User: The target is an N-acetyltransferase from Halobacteriales.

Target sequence: MDDVSVRPATTADVPGIQGVARRAWPATYDEFLAEAAIDAILDDWYAADEVEATITAERSVYLVAEDEGIAGYASAAPIDAGGDEREAQLYAIYVDPERWGEDHASEASVSTEDERGESSGGIGTALLDGIVDRLAERDVDRLRVEVLADNTVGVSFYESRGFERTTERERTVGDQALPEYVYYRDL

Starting minibinder: RKLVLEIVSERRVGDYWVFVVDVRLEDDPDSERTIYVEIEAYDVPMAHYRETALFQAVYAYMRILRAEQ

This is the structural model for those sequences.
Amino acid sequence: MDDVSVRPATTADVPGIQGVARRAWPATYDEFLAEAAIDAILDDWYAADEVEATITAERSVYLVAEDEGIAGYASAAPIDAGGDEREAQLYAIYVDPERWGEDHASEASVSTEDERGESSGGIGTALLDGIVDRLAERDVDRLRVEVLADNTVGVSFYESRGFERTTERERTVGDQALPEYVYYRDL
Amino acid sequence: RKLVLEIVSERRVGDYWVFVVDVRLEDDPDSERTIYVEIEAYDVPMAHYRETALFQAVYAYMRILRAEQ
């Protein structure tokens, strides 16, 4: 982990980001989604021009983790949530499944092998810390993430990394009520 | 059993992004459901909401399947 570098993404990173997505999406969604469905989504959402547009969006913070190539990426952006504090929302954090460890092929892009993931903080932690540092430079006061309660990997990741659960609510999706948590981390 | 899905519509409606998602089991065309996902819209590109919308549609669909069994 000492050789991981977290930095702003550039358009030169697009192939590396596409590579991480192509490995992370099957590992994340293979329990639910057919391979052809994943491929179609990646062809559309992770096309080079889509990734370039997201990387270069003025308000977005888009970071890569580099360790002999692109090992992960994360994105966040400031939001106007209507309160007194300046907030940002975390939108994506994906880590190459080969960096999760062998038992996490079907989990989200975050490692949860032990109490803290890896003892050196993990690539997911490094990306999150980089996001926090960049947002603090923009005078953001706190970072928000919304996590479905059923996403137990995501819940564990955020709770072990300085996020506090401020709200437990139901999110209505179609005619279903999905339990959801809102987390904040002060910057 | 695996899912197939298609995002049929992505549009801003007031303070929300509304995604219309058709979801079905790969091996059962008659299992198709249309799921509406509404996500609070902030001043950020819509692309940031797509992955969240997908995840919500999948979890909602899985609950529908469980209730029908």

All structures and binding effects here are computed, not measured. What does the binder mutation Val4Phe do?

Expert: Val4, on the first strand, only grazes the target's Ala34 and Ala37. Computed binding is about the same, so valine stays. The ring rests against target Ala36 and Ala37, but these small side chains probably offer it little surface to bury.

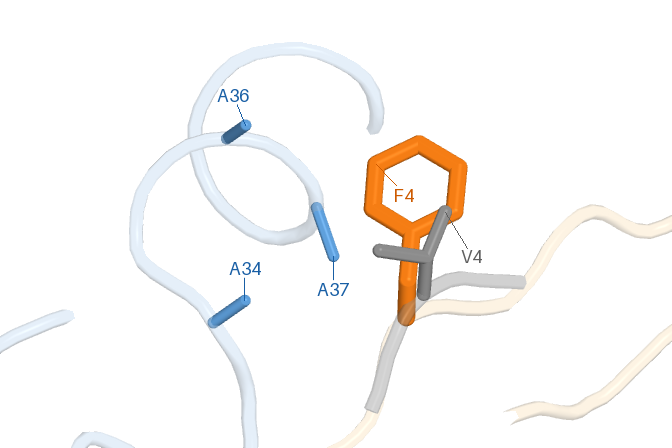
Val4Phe, with the old side chain in gray, the new one in orange, and target Ala34, Ala36 and Ala37 in blue. Throughout, dashed lines are the polar contacts of just the one model drawn; a bond that most other predictions lack is treated as absent in the text.

User: What about Ala47Ile?

Expert: Ala47, in the binder's helix, just reaches target Thr54. The mutant outperforms the start in silico and becomes the best design so far. Isoleucine meets the target's Trp45, Tyr46 and Thr54, and neighbouring binder His48 gains a hydrogen bond to target Ser75. The larger hydrophobic side chain likely fills space that alanine leaves empty.

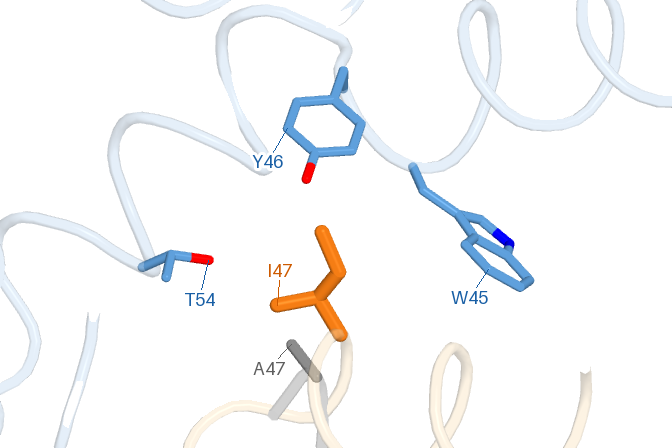
Ala47Ile beside target Trp45, Tyr46 and Thr54.

User: With Ile47 in place, how does Ala57Tyr fare?

Expert: Ala57, further along the helix, brushes target Val173. Computed binding goes down, and alanine is kept. Tyrosine hydrogen-bonds to the target's Glu146, Arg171 and Glu180, but the binder shifts and its Ile35 leaves target Val173. The ring may be too bulky for the original fit, costing more than its new bonds return.

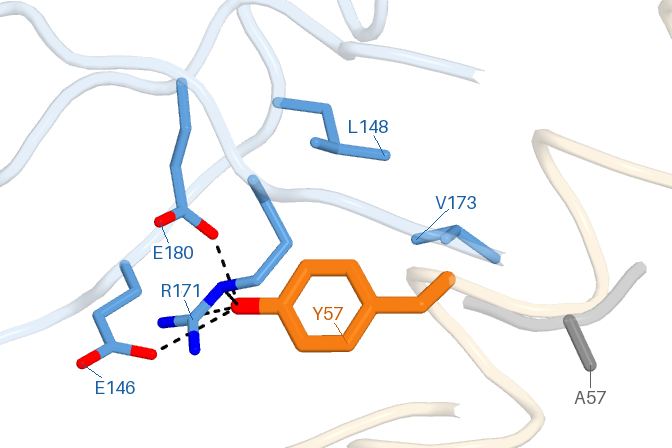
Ala57Tyr among target Glu146, Leu148, Arg171, Val173 and Glu180, with the old binder laid onto the new pose.

User: And Tyr36Glu, Glu40Pro and Arg63Tyr together?

Expert: On the third strand, Tyr36 makes a backbone hydrogen bond with target Gly174, while Glu40 forms a salt bridge with target Arg171 near the like-charged Glu146. In the helix, Arg63 pairs with target Asp150 and touches Leu178. The combination is predicted to be harmless, with no gain, and is set aside. The backbone bond survives, Pro40 has no steady contact, and Tyr63 hydrogen-bonds to target Asp150 while lying against Gln176, Leu178 and Pro179. Gains and losses may cancel.

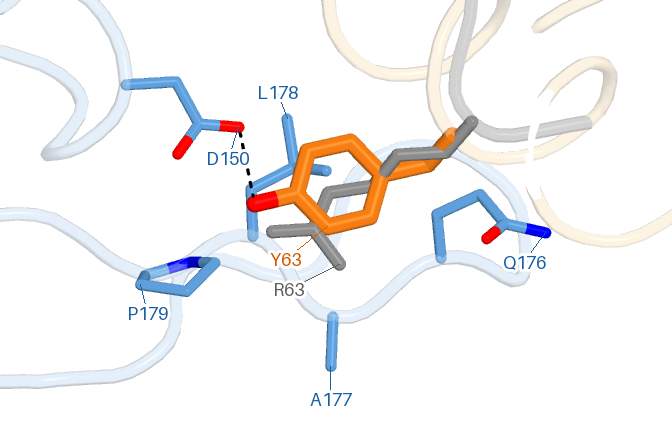
Arg63Tyr with target Asp150, Gln176, Leu178 and Pro179.

User: What happens with Tyr59His?

Expert: Tyr59, in the helix, lies against the target's Leu148, Asp150 and Asn151. Computed binding holds steady, so tyrosine remains. Histidine keeps target Leu148 and picks up Phe32, while binder Phe55 now reaches target Leu148 and Asn151, perhaps compensating for the smaller ring.

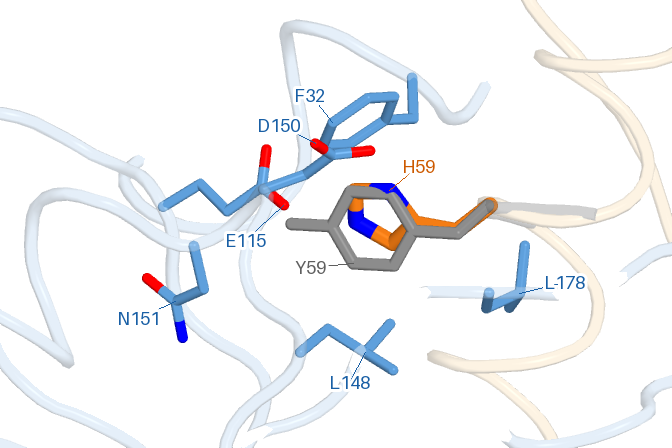
Tyr59His near target Phe32, Leu148, Asp150 and Asn151.

User: How about Phe55Tyr?

Expert: Phe55, midway along the helix, contacts the target's Trp25 and Tyr29. This mutation is predicted to be helpful and is carried forward. Tyrosine changes partners, hydrogen-bonding to target Asn151 and the Leu148 backbone, while binder Leu54 takes up contact with target Trp25 and Tyr29. The benefit may come from anchoring the hydroxyl while those aromatic residues stay covered.

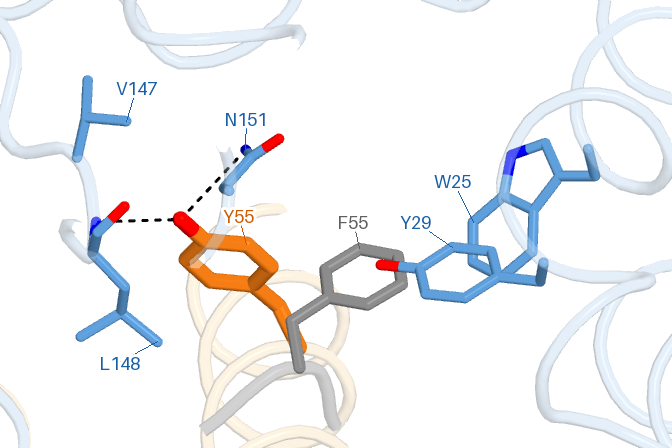
Phe55Tyr with target Trp25, Tyr29, Leu148 and Asn151.

User: What do Glu51Val, Leu54Ser and Ile64Val do together?

Expert: All are in the helix. Glu51 touches the target's Trp25 and Trp45 and hydrogen-bonds to its Tyr46 and Tyr94. Leu54 nestles among target Trp25, Tyr29, Leu33, Ile41 and Trp45, and Ile64 touches target Gln176. The mutant underperforms the best design so far by a wide margin in silico and is dropped. It cannot be placed reliably on the target, so its contacts are unknown. Losing Glu51's hydrogen bonds and Leu54's hydrophobic bulk is a plausible cause, though no single mutation can be blamed.

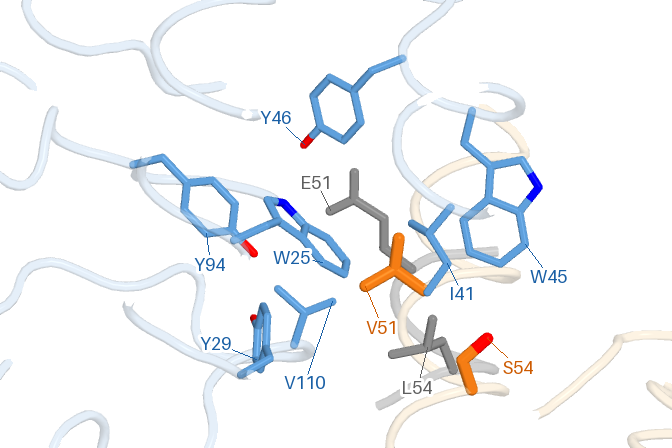
Glu51Val and Leu54Ser with target Trp25, Tyr29, Ile41, Trp45, Tyr46 and Tyr94.

User: What about combining Val4Phe, Leu5Pro and Asp30Glu?

Expert: On the first strand, Val4 touches target Ala37 and Leu5 touches target Leu33. The binder's Asp30, in a loop, has no stable target partner. Computed binding hardly moves, and the set is not kept. Phe4 meets target Ala36 and Ala37, Pro5 retains target Leu33, and Glu30 stays free. Binder Arg66 gains a salt bridge to target Asp150 as binder Glu40 loses its own to target Arg171, possibly an even trade.

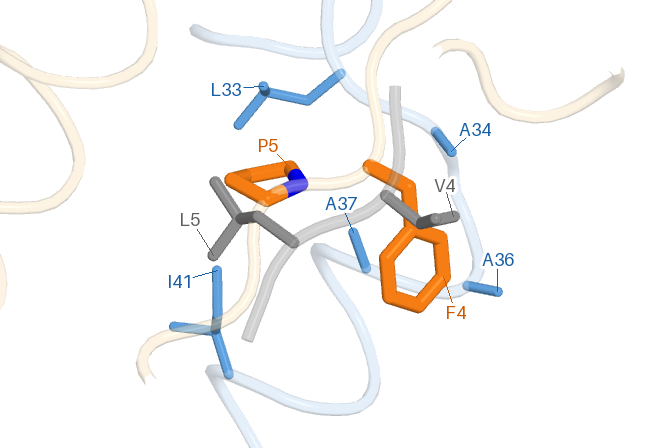
Val4Phe and Leu5Pro near target Leu33, Ala36 and Ala37.

User: And Val4Phe alone, now that Tyr55 is present?

Expert: Val4 sits against target Ala37 here. The mutation is again predicted to be harmless but is not adopted. The ring adds contact with target Ala34, apparently too superficial to matter.

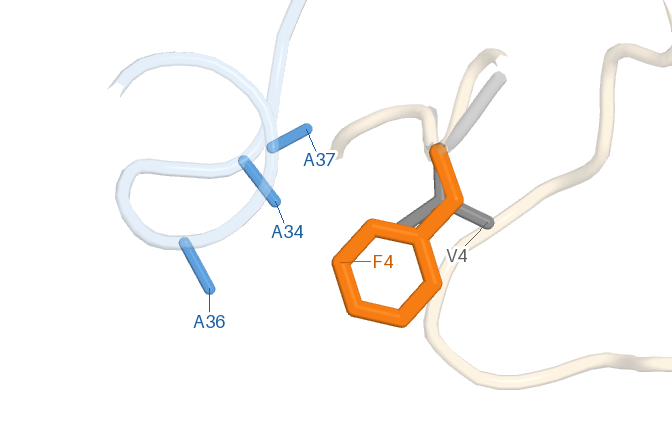
Val4Phe beside target Ala34, Ala36 and Ala37.

User: What does Asp30Glu do alone?

Expert: The binder's loop residue Asp30 makes no lasting contact with the target. The mutant ties with the best design so far in silico, so aspartate stays. Glutamate keeps the charge and likewise finds no partner. The bridge from binder Arg66 to target Asp150 appears again, without evident benefit.

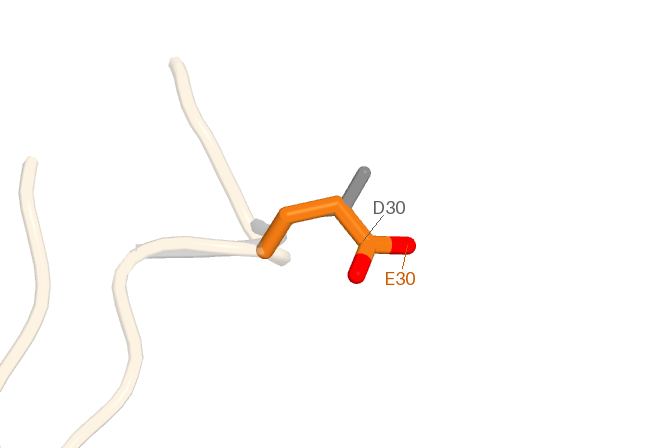
Asp30Glu, with no target residue close enough to be drawn.

User: How does Leu54Tyr compare?

Expert: Leu54 projects from the helix into the target's Trp25, Tyr29, Leu33, Ile41 and Trp45. The change is predicted to be harmful, and leucine is retained. Tyrosine loses target Trp25 and Tyr29, and binder Glu51 loses its hydrogen bond to target Tyr94. A long, flat ring with a polar tip probably fits this hydrophobic patch less well than leucine.

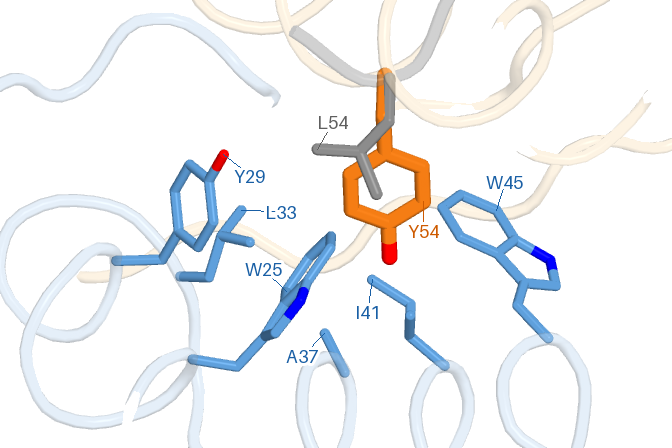
Leu54Tyr among target Trp25, Tyr29, Leu33, Ile41 and Trp45.

User: What about Leu5Pro, Asp30Glu and Tyr55Phe together?

Expert: Leu5 touches target Leu33, binder Asp30 has no steady partner, and Tyr55 hydrogen-bonds to target Leu148 and Asn151. Computed binding goes up, making this the best design so far. Pro5 keeps target Leu33, Glu30 remains free, and Phe55 settles against the target's Trp25, Tyr29, Phe32 and Leu33.

Phenylalanine is not simply superior, since tyrosine outperforms it in silico alongside the binder's original Leu5 and Asp30. Yet Leu5Pro and Asp30Glu bring no gain in the mutants carrying Tyr55. The mutations may depend on each other, perhaps letting the ring sit more fully in the hydrophobic patch.

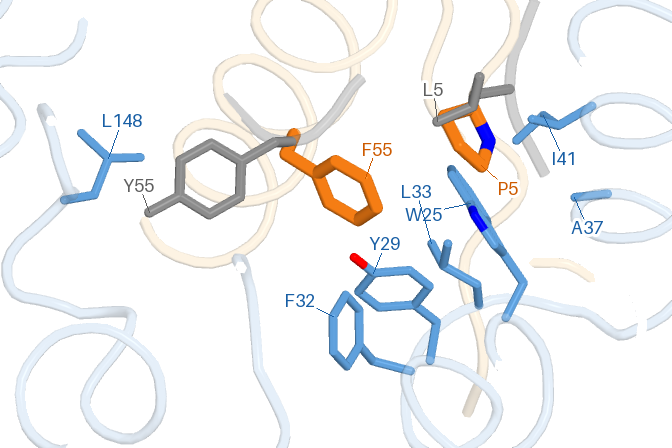
Tyr55Phe and Leu5Pro with target Trp25, Tyr29, Phe32, Leu33 and Leu148.

User: From that design, what does Arg50Gly do?

Expert: Arg50, in the helix, lies along target Trp45 and forms a salt bridge with target Glu50. The mutant underperforms in silico, so arginine stays. Glycine scarcely reaches the tryptophan and cannot pair with the glutamate. Both losses likely matter, and glycine may also loosen the helix.

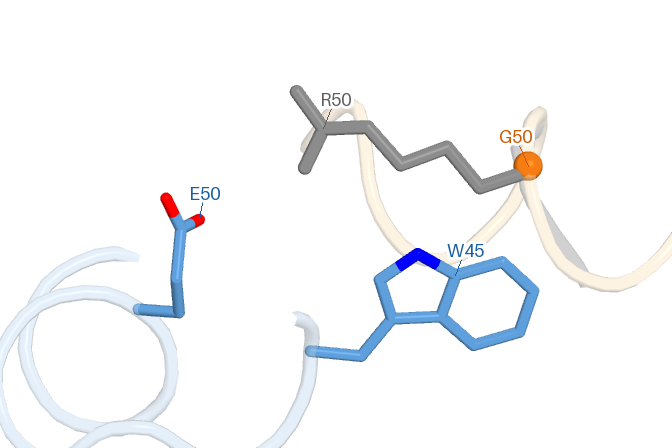
Arg50Gly beside target Trp45 and Glu50.

User: And Glu26Phe?

Expert: Glu26, in a binder loop, touches target Ala34. Computed binding is essentially unchanged, and the mutation is left out. Phenylalanine touches the same alanine, suggesting that this contact needs neither a charge nor a ring.

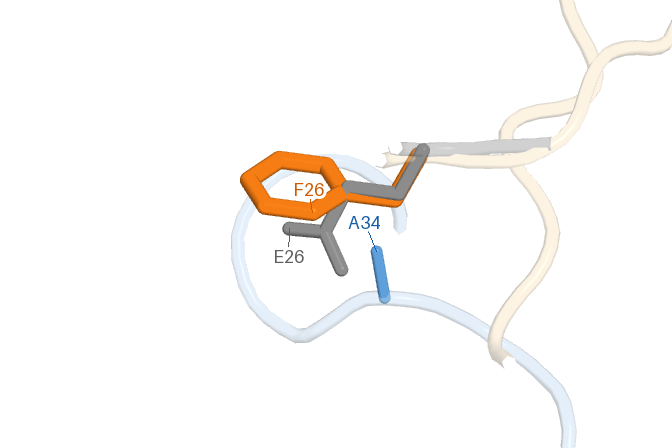
Glu26Phe next to target Ala34.

User: How does Ile64Leu fare?

Expert: Ile64, late in the helix, rests against target Gln176. The swap is predicted to be harmless, and isoleucine remains. Leucine keeps that contact, probably because it is so similar in size and hydrophobicity.

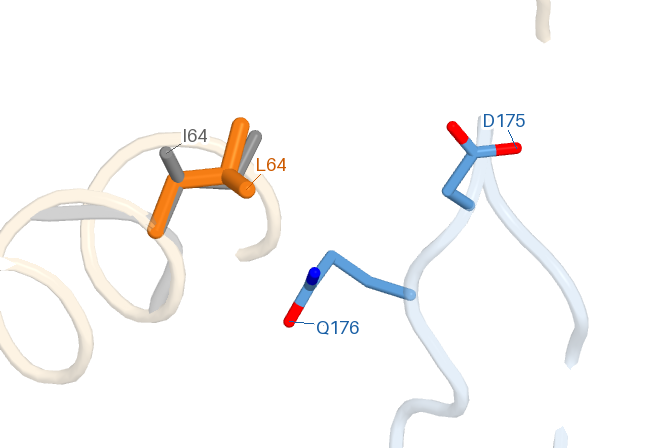
Ile64Leu near target Asp175 and Gln176.

User: What happens with Gln56Met?

Expert: Gln56 reaches from the helix to the target's Arg171 and Val173. Computed binding stays level, so glutamine is kept. Methionine meets the same residues, which suggests that side-chain shape matters more here than the amide.

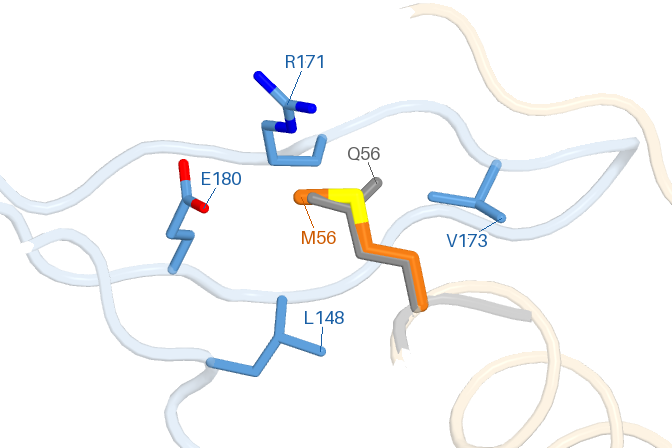
Gln56Met with target Leu148, Arg171, Val173 and Glu180.

User: Which design is best overall, and what does this target want from a binder?

Expert: The best carries Leu5Pro, Asp30Glu and Ala47Ile, with the original phenylalanine at position 55. It far outperforms the start in silico, and its interface is predicted with confidence.

Its sequence is: RKLVPEIVSERRVGDYWVFVVDVRLEDDPESERTIYVEIEAYDVPMIHYRETALFQAVYAYMRILRAEQ

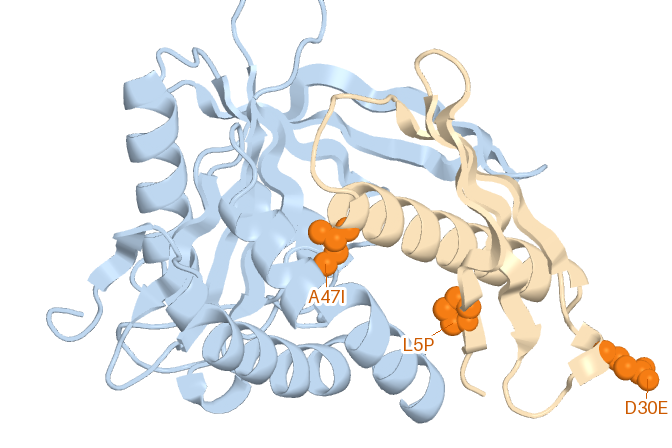
The whole final complex, with the target pale blue, the binder pale orange and side chains that differ from the start as orange spheres.

The predictions favor a helix that covers the target's aromatic and hydrophobic surface with well-fitting side chains. That means isoleucine at binder position 47 against target Trp45 and Tyr46, leucine at 54 against target Ile41 and Trp45, and an aromatic ring at 55. Depending on the surrounding sequence, that ring can be phenylalanine facing target Trp25, Tyr29, Phe32 and Leu33, or tyrosine bonding to target Leu148 and Asn151.

They also favor keeping binder Arg50 paired with target Glu50, and probably binder Glu51 bonded to target Tyr94, although Glu51 is never changed alone. In the model, binder Leu3 and Tyr36 add backbone hydrogen bonds to target loops, and binder Arg63 and Arg66 pair with target Asp150.

Binder positions 4, 26, 30, 56, 59 and 64 accept the single substitutions tried with little computed effect. The predictions argue against tyrosine at 54 or 57, glycine at 50, and shrinking 51, 54 and 64 together. Extra hydrogen bonds are no guarantee of stronger predicted binding when the side chain making them displaces the binder.